Engineer: The target is a bacterial glycosyl hydrolase family 31 C-terminal domain-containing protein: MICSLDFYFPGQGFESVNNQFMLGETILVAPVDKKESSRTVVLPKGKWLADDGKIYKGGKTYNMEVPLNRLPYFVLVK

The starting antibody Fv, numbered sequentially along each chain, is: VH: EVQLQQSGAELARPGASVKLSCKASGYTFTDYVMQWVKQRPGQGLEWIGAIIPINDYARYIQNFKGKATLTADKSSSTAYMQLSSLASEDSAVYYCARLSRTKDGGTELYWGQGTSVTVSS VL: DIVMTQSPASLSMAIGEKVTIRCITSTDTYQRLNWYQQKPGEPPKLLISEASTLAPGVPSRFSSSGYGTDFVFTIENMLSEDVADYYCLQHLGLPLTFGGGTKLEIK

Here is the predicted structure of the unmutated complex.
Amino acid sequence: MICSLDFYFPGQGFESVNNQFMLGETILVAPVDKKESSRTVVLPKGKWLADDGKIYKGGKTYNMEVPLNRLPYFVLVK
Amino acid sequence: EVQLQQSGAELARPGASVKLSCKASGYTFTDYVMQWVKQRPGQGLEWIGAIIPINDYARYIQNFKGKATLTADKSSSTAYMQLSSLASEDSAVYYCARLSRTKDGGTELYWGQGTSVTVSS
Amino acid sequence: DIVMTQSPASLSMAIGEKVTIRCITSTDTYQRLNWYQQKPGEPPKLLISEASTLAPGVPSRFSSSGYGTDFVFTIENMLSEDVADYYCLQHLGLPLTFGGGTKLEIK
Repeated sequence: MICSLDFYFPGQGFESVNNQFMLGETILVAPVDKKESSRTVVLPKGKWLADDGKIYKGGKTYNMEVPLNRLPYFVLVK
Repeated sequence: EVQLQQSGAELARPGASVKLSCKASGYTFTDYVMQWVKQRPGQGLEWIGAIIPINDYARYIQNFKGKATLTADKSSSTAYMQLSSLASEDSAVYYCARLSRTKDGGTELYWGQGTSVTVSS
Repeated sequence: DIVMTQSPASLSMAIGEKVTIRCITSTDTYQRLNWYQQKPGEPPKLLISEASTLAPGVPSRFSSSGYGTDFVFTIENMLSEDVADYYCLQHLGLPLTFGGGTKLEIK
């Protein structure tokens, strides 16, 4: 089930985030929404495992390089 | 250039404990999650758990809670798995692994060479 | 947890025949499914990533298709060197989960 960030993480300022989505409670997807090689990714509080194996501290916004034909995935670990 | 070098084969008696190691090189150890997988002889692959090396936080599948303990040593870039209260069903090859990006922008699981554990009376 | 149902569990094929292995996932995994080959005494080796992308150096007789929950892996012209165990893996979520494996042998 695809839902907004604000649905699973209410009250954290995510009401206007419309280019990132949750697959259930633990998987965050950040599809390429523009013809650019990078995008910002908002990660809620927690520790997130990216699809390249890297761990990210949540509660932050990151500027990330995103492969044009791949969908970045983040799995909530903690 | 990524390398995951696992420790040598272990022979143990029932009820004992063993501690397996996985030394990482070719990347920044503390930035990546280390994963562990079990494979019994002639059997399939089973995920055990994963560890965040910077703070030793580990997550396990239910079947391995109490059986496996994951730790990491940041100074030596080495992940460890301790298996306790060994029984015959713990005889297996154990792999460390991490997710990595492929050349084409996809995702793969990069594997260590495996460590064989044999539990015998 | 995402359950992976891989079939058949074993398969005997003659040299030159077409091999077909299926992997069905319990929930939508989109394209987040890989295929691995494993020979005795070795760790699994990546053959196909992201449902259909052939890994570097892997012969073109290997292919795979699918999206979501139903995936098919194919070897068009089996060779003796293809004798191995084969596994699908989903990497959408944790725990990572594997199909039960397919043991491929020469008839």

Analyst: All structures and binding outcomes here are computed, not measured.

Engineer: The first trial makes D to S at position H:31 and Y to F at H:57 in the heavy chain, plus T to K at L:53 in the light. Stronger or weaker?

Analyst: Weaker, as predicted, so the start remains the template. H:S31 keeps the backbone hydrogen bond to target I55 but stops packing against K54 (unprefixed residues are the target's). H:F57 still lies against V77 and K78, and L:K53 grazes N69. No single edit can be blamed.

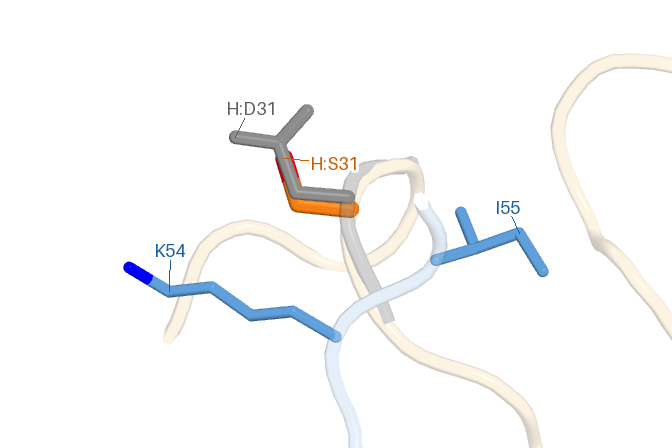
D to S at H:31 near K54 and I55, with the old side chain gray, the new orange and the target blue. Each close-up shows one of several predicted models, with close polar atoms joined by dashes; some don't hold up in repeat predictions, and the text doesn't count them.

Engineer: Does binding survive L to Y at H:99 and G to Y at H:105, both in CDR-H3?

Analyst: No, it is predicted to weaken sharply, with no reliable pose. H:L99 rested on L49 and H:G105 skimmed R70; two added rings may crowd the loop.

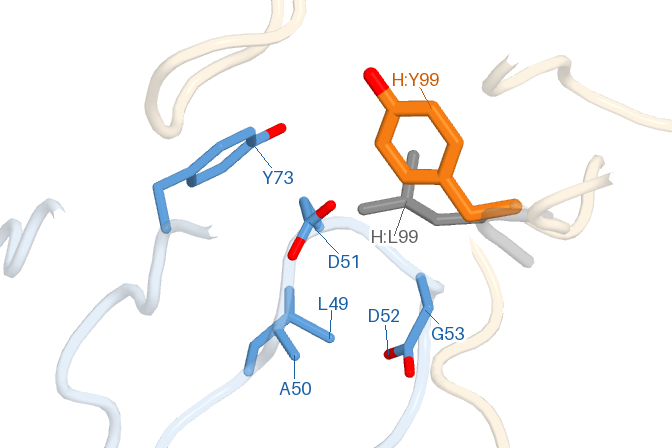
L to Y at H:99, with L49, D51, D52 and Y73.

Engineer: Is R to Y at L:32 likely to hurt?

Analyst: Yes, badly, in the prediction. Arginine in this CDR-L1 position packed against Y73, while the tyrosine variant finds no convincing placement. The site may need a flexible, positive side chain.

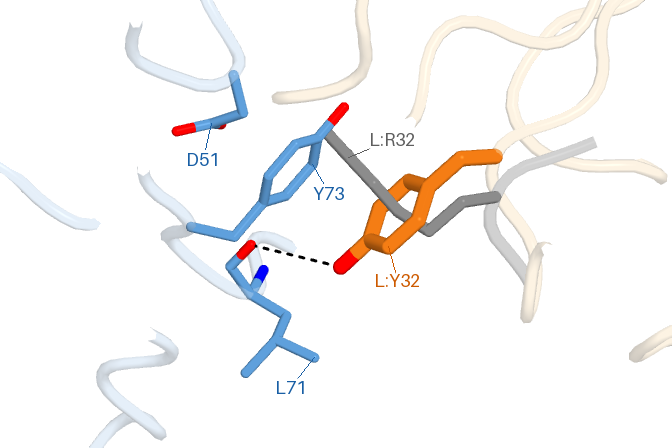
R to Y at L:32, with D51, L71 and Y73.

Engineer: What's the verdict on Y to K at H:32, Y to Q at H:57 and Y to V at L:30?

Analyst: Unfavorable: far weaker predicted binding, and an uncertain pose. These tyrosines covered G53 and K54, V77 and K78, and L23, respectively. Removing all three probably sacrifices too much packing.

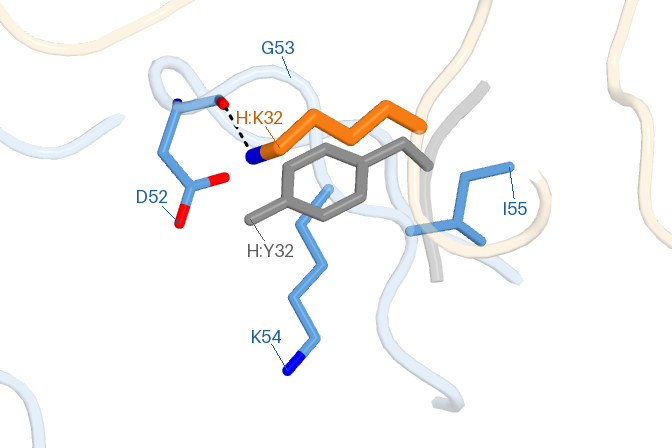
Y to K at H:32, with D52 through I55.

Engineer: What would you expect from S to M at H:100 and R to K at L:32?

Analyst: Expect stronger binding; this becomes the template. L:K32 keeps the positive charge and the packing on Y73, while H:M100 only brushes D52. Such similar contacts leave the gain unexplained.

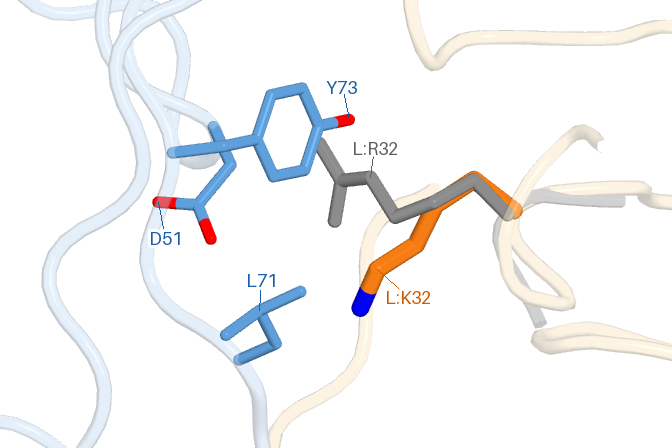
R to K at L:32, with D51, L71 and Y73.

Engineer: Stronger or weaker with V to L at H:33, N to D at H:55 and Y to D at H:57?

Analyst: Stronger in the model, and all three carry forward. Both CDR-H2 aspartates form salt bridges with K47, which H:N55 hardly reached. H:L33 preserves the packing on L49 and I55 and the backbone bond to G53, while H:R59 shifts its hydrogen bond from the L76 backbone to that of K78. Charge pairing plausibly helps, though no edit is isolated.

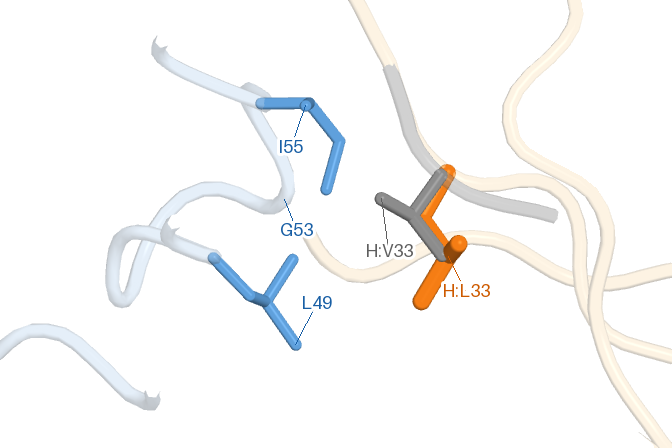
V to L at H:33, with L49, G53 and I55.

Engineer: Does binding survive G to E at L:93?

Analyst: Yes, it is predicted to stay about level, so the template stands. Glycine had no steady contact, and glutamate merely grazes V75, gaining no charged partner.

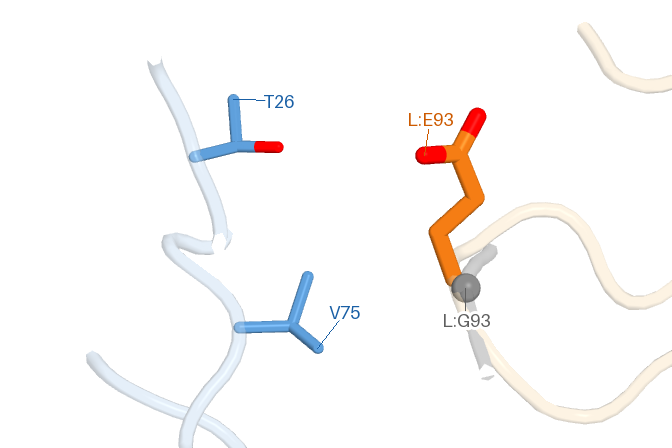
G to E at L:93, with T26 and V75.

Engineer: Would R to N at H:59 and R to H at H:101 hurt?

Analyst: No, predicted binding barely moves, and neither is kept. H:N59 loses the hold on K78. H:H101 trades salt bridges with D51 and D52 for hydrogen bonds to D51 and R70, which may compensate.

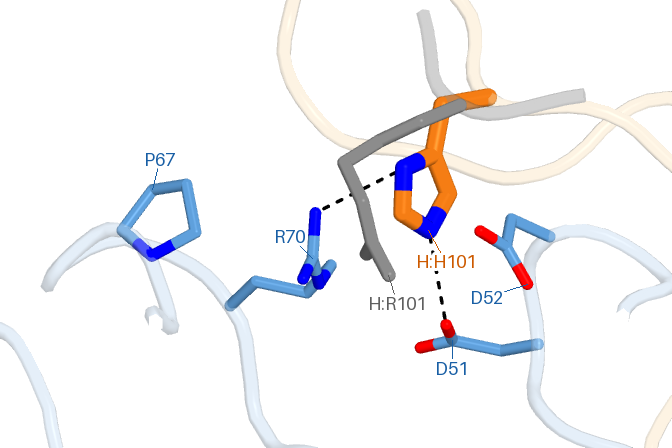
R to H at H:101, with D51, D52, P67 and R70.

Engineer: Your verdict on I to H at H:52, L to K at H:99 and M to R at H:100?

Analyst: Unfavorable: weaker modelled binding. H:H52 hydrogen-bonds to K47 instead of packing against it, H:K99 leaves G53 to bond with Y73 and the D51 backbone, and H:R100 just brushes D52. Meanwhile, H:R59 releases K78 and H:R101 loses its D52 salt bridge. The new polar contacts apparently fail to repay the losses.

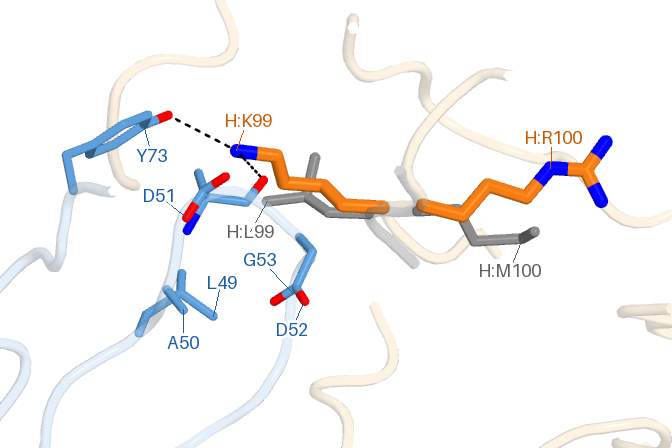
L to K at H:99 and M to R at H:100, with L49 through G53 and Y73.

Engineer: What should I expect from L to M at H:99, T to L at H:102 and T to I at L:53?

Analyst: Expect roughly unchanged binding, leaving the template as it is. Position H:99 moves its packing from G53 to D52, H:102 stays clear of the target, and L:53 gives up a hydrogen bond to R70 that seems dispensable.

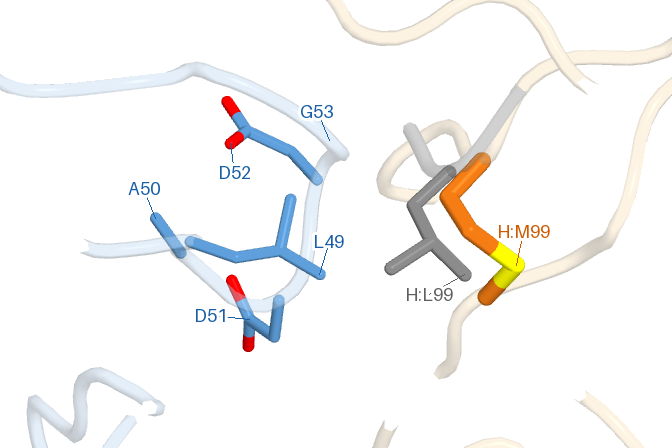
L to M at H:99, with L49 through G53.

Engineer: Stronger or weaker with Y to L at H:32 and G to Y at H:105?

Analyst: Far weaker by prediction, without a trustworthy pose. H:Y32 lay across D52, G53 and K54, and H:G105 sat close to P67, N69 and R70. Lost ring packing or added bulk could be responsible.

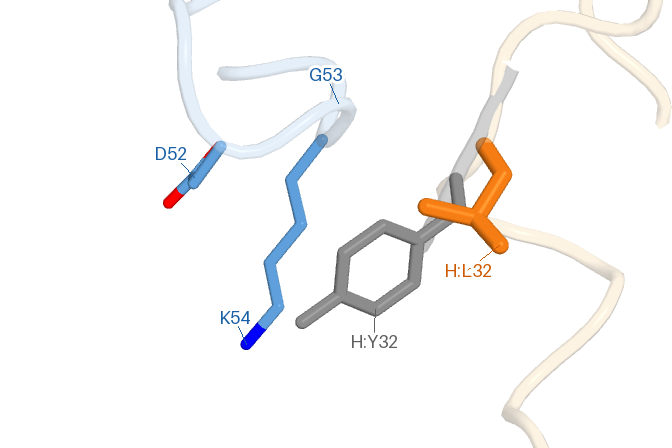
Y to L at H:32, with D52, G53 and K54.

Engineer: Does binding survive I to Q at H:52?

Analyst: No, the prediction weakens. Glutamine still meets I55 but no longer packs against K47, and H:R59 again lets go of K78. Isoleucine's nonpolar, branched shape may support both contacts.

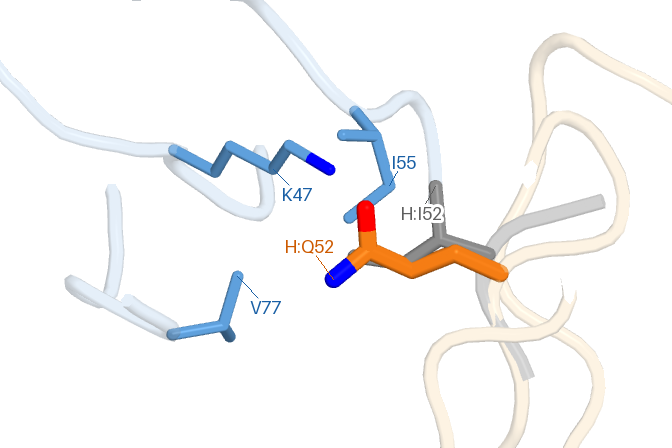
I to Q at H:52, with K47, I55 and V77.

Engineer: Are D to S at H:31 and I to L at H:52 likely to hurt?

Analyst: Yes, the predicted drop is large. H:S31 retains its K54 and I55 contacts, but H:L52 loses K47, and H:R59 loses K78. That echoes glutamine, suggesting shape matters as well as hydrophobicity, though serine may contribute.

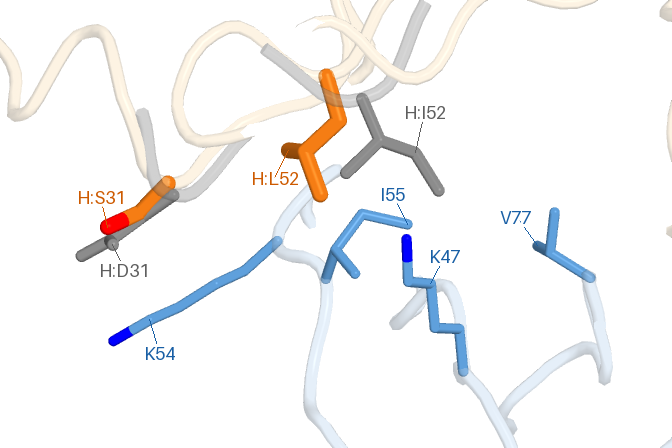
D to S at H:31 and I to L at H:52, with K47, K54, I55 and V77.

Engineer: What's the verdict on L to M at H:99, D to G at H:104 and S to T at L:52?

Analyst: Indifferent: no real predicted change, and nothing is adopted. Methionine now rests on L49 and D51, and L:52 remains out of contact. H:G104 forfeits a salt bridge with R70 and a backbone bond to N69.

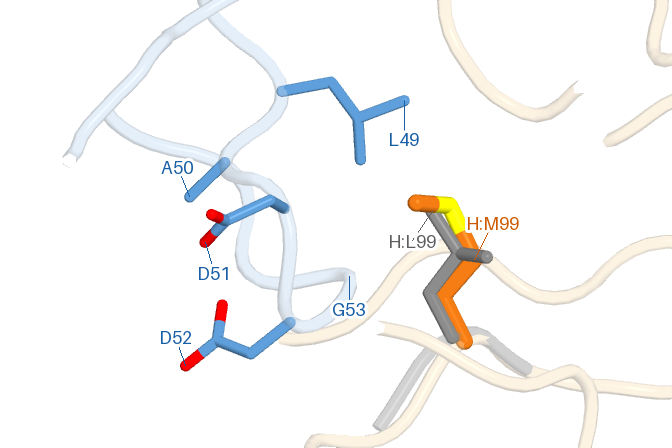
L to M at H:99, with L49 through G53.

Engineer: And what would you expect from D to N at H:104 alone?

Analyst: Expect about the same binding, with no new template. Asparagine holds neither R70 nor N69, so those contacts probably add little.

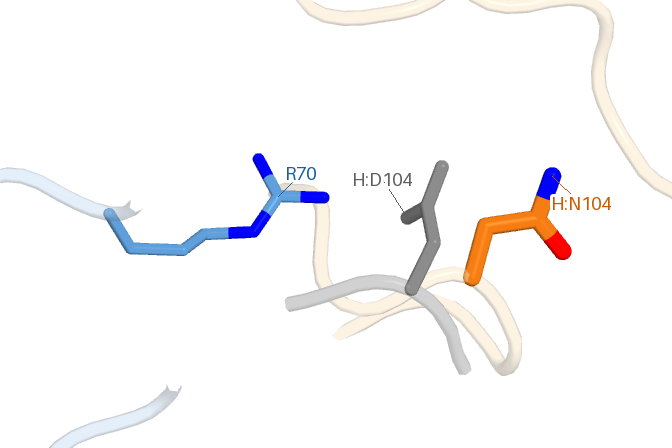
D to N at H:104, with R70.

Engineer: Stronger or weaker with D to A at H:31?

Analyst: Neither; the predictions are about equal, and aspartate stays. Alanine keeps the K54 packing and the backbone bond to I55, so the negative charge appears unnecessary.

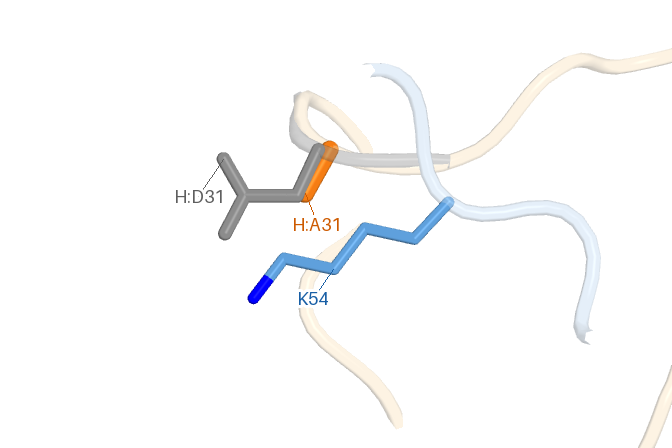
D to A at H:31, with K54.

Engineer: Does binding survive L to R at L:92?

Analyst: Yes, and it is predicted to improve, making this the template. In CDR-L3, arginine keeps leucine's packing on I27, presumably through its long nonpolar stem, and gains a backbone hydrogen bond to Y73 as L:H91 loses one. L:Y30 now also reaches I27, which may help.

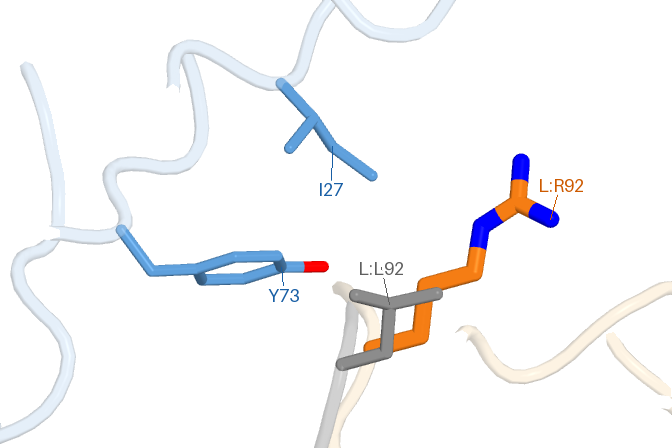
L to R at L:92, with I27 and Y73.

Engineer: Would D to Y at H:55, D to N at H:57 and Y to K at L:30 hurt?

Analyst: Yes, severely, with no dependable pose predicted. The edits remove both acidic partners of K47 and the ring covering L23 and I27; either loss could matter.

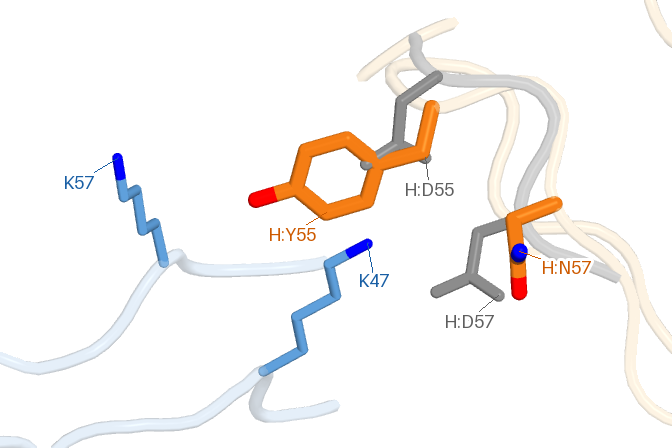
D to Y at H:55 and D to N at H:57, overlaid on the template's pose, with target K47 and K57.

Engineer: Which design is best overall?

Analyst: The one from trial 17, carrying H:L33, H:D55, H:D57, H:M100, L:K32 and L:R92. It has a confident modelled interface and far stronger predicted binding than the start: VH: EVQLQQSGAELARPGASVKLSCKASGYTFTDYLMQWVKQRPGQGLEWIGAIIPIDDDARYIQNFKGKATLTADKSSSTAYMQLSSLASEDSAVYYCARLMRTKDGGTELYWGQGTSVTVSS VL: DIVMTQSPASLSMAIGEKVTIRCITSTDTYQKLNWYQQKPGEPPKLLISEASTLAPGVPSRFSSSGYGTDFVFTIENMLSEDVADYYCLQHRGLPLTFGGGTKLEIK

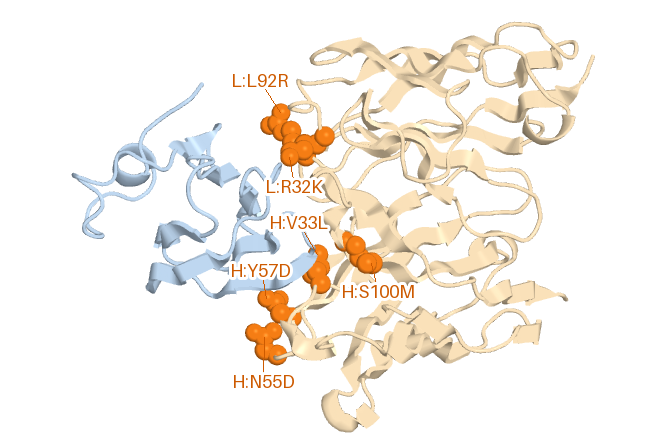
The final complex, with the target pale blue, the binder pale orange and the changed side chains as orange spheres.

Engineer: So what does this target want?

Analyst: The predictions favor nonpolar packing on its strands, flanked by charge pairs. That means leucine at H:33 over L49 and I55, isoleucine at H:52 against I55, and aspartates at H:55 and H:57 facing K47. H:Y32 covers D52 through K54, while leucine or methionine suits H:99. On the light chain, they favor L:Y30 over L23 and I27, lysine at L:32 against Y73, and arginine at L:92 on I27.

Positions H:104 and L:93 look forgiving, and H:31 accepts alanine. Avoid tyrosine at L:32 and replacements for H:I52. Be wary of tyrosine at H:105 and of removing the rings at H:32 or L:30, although those edits fared poorly only in combinations.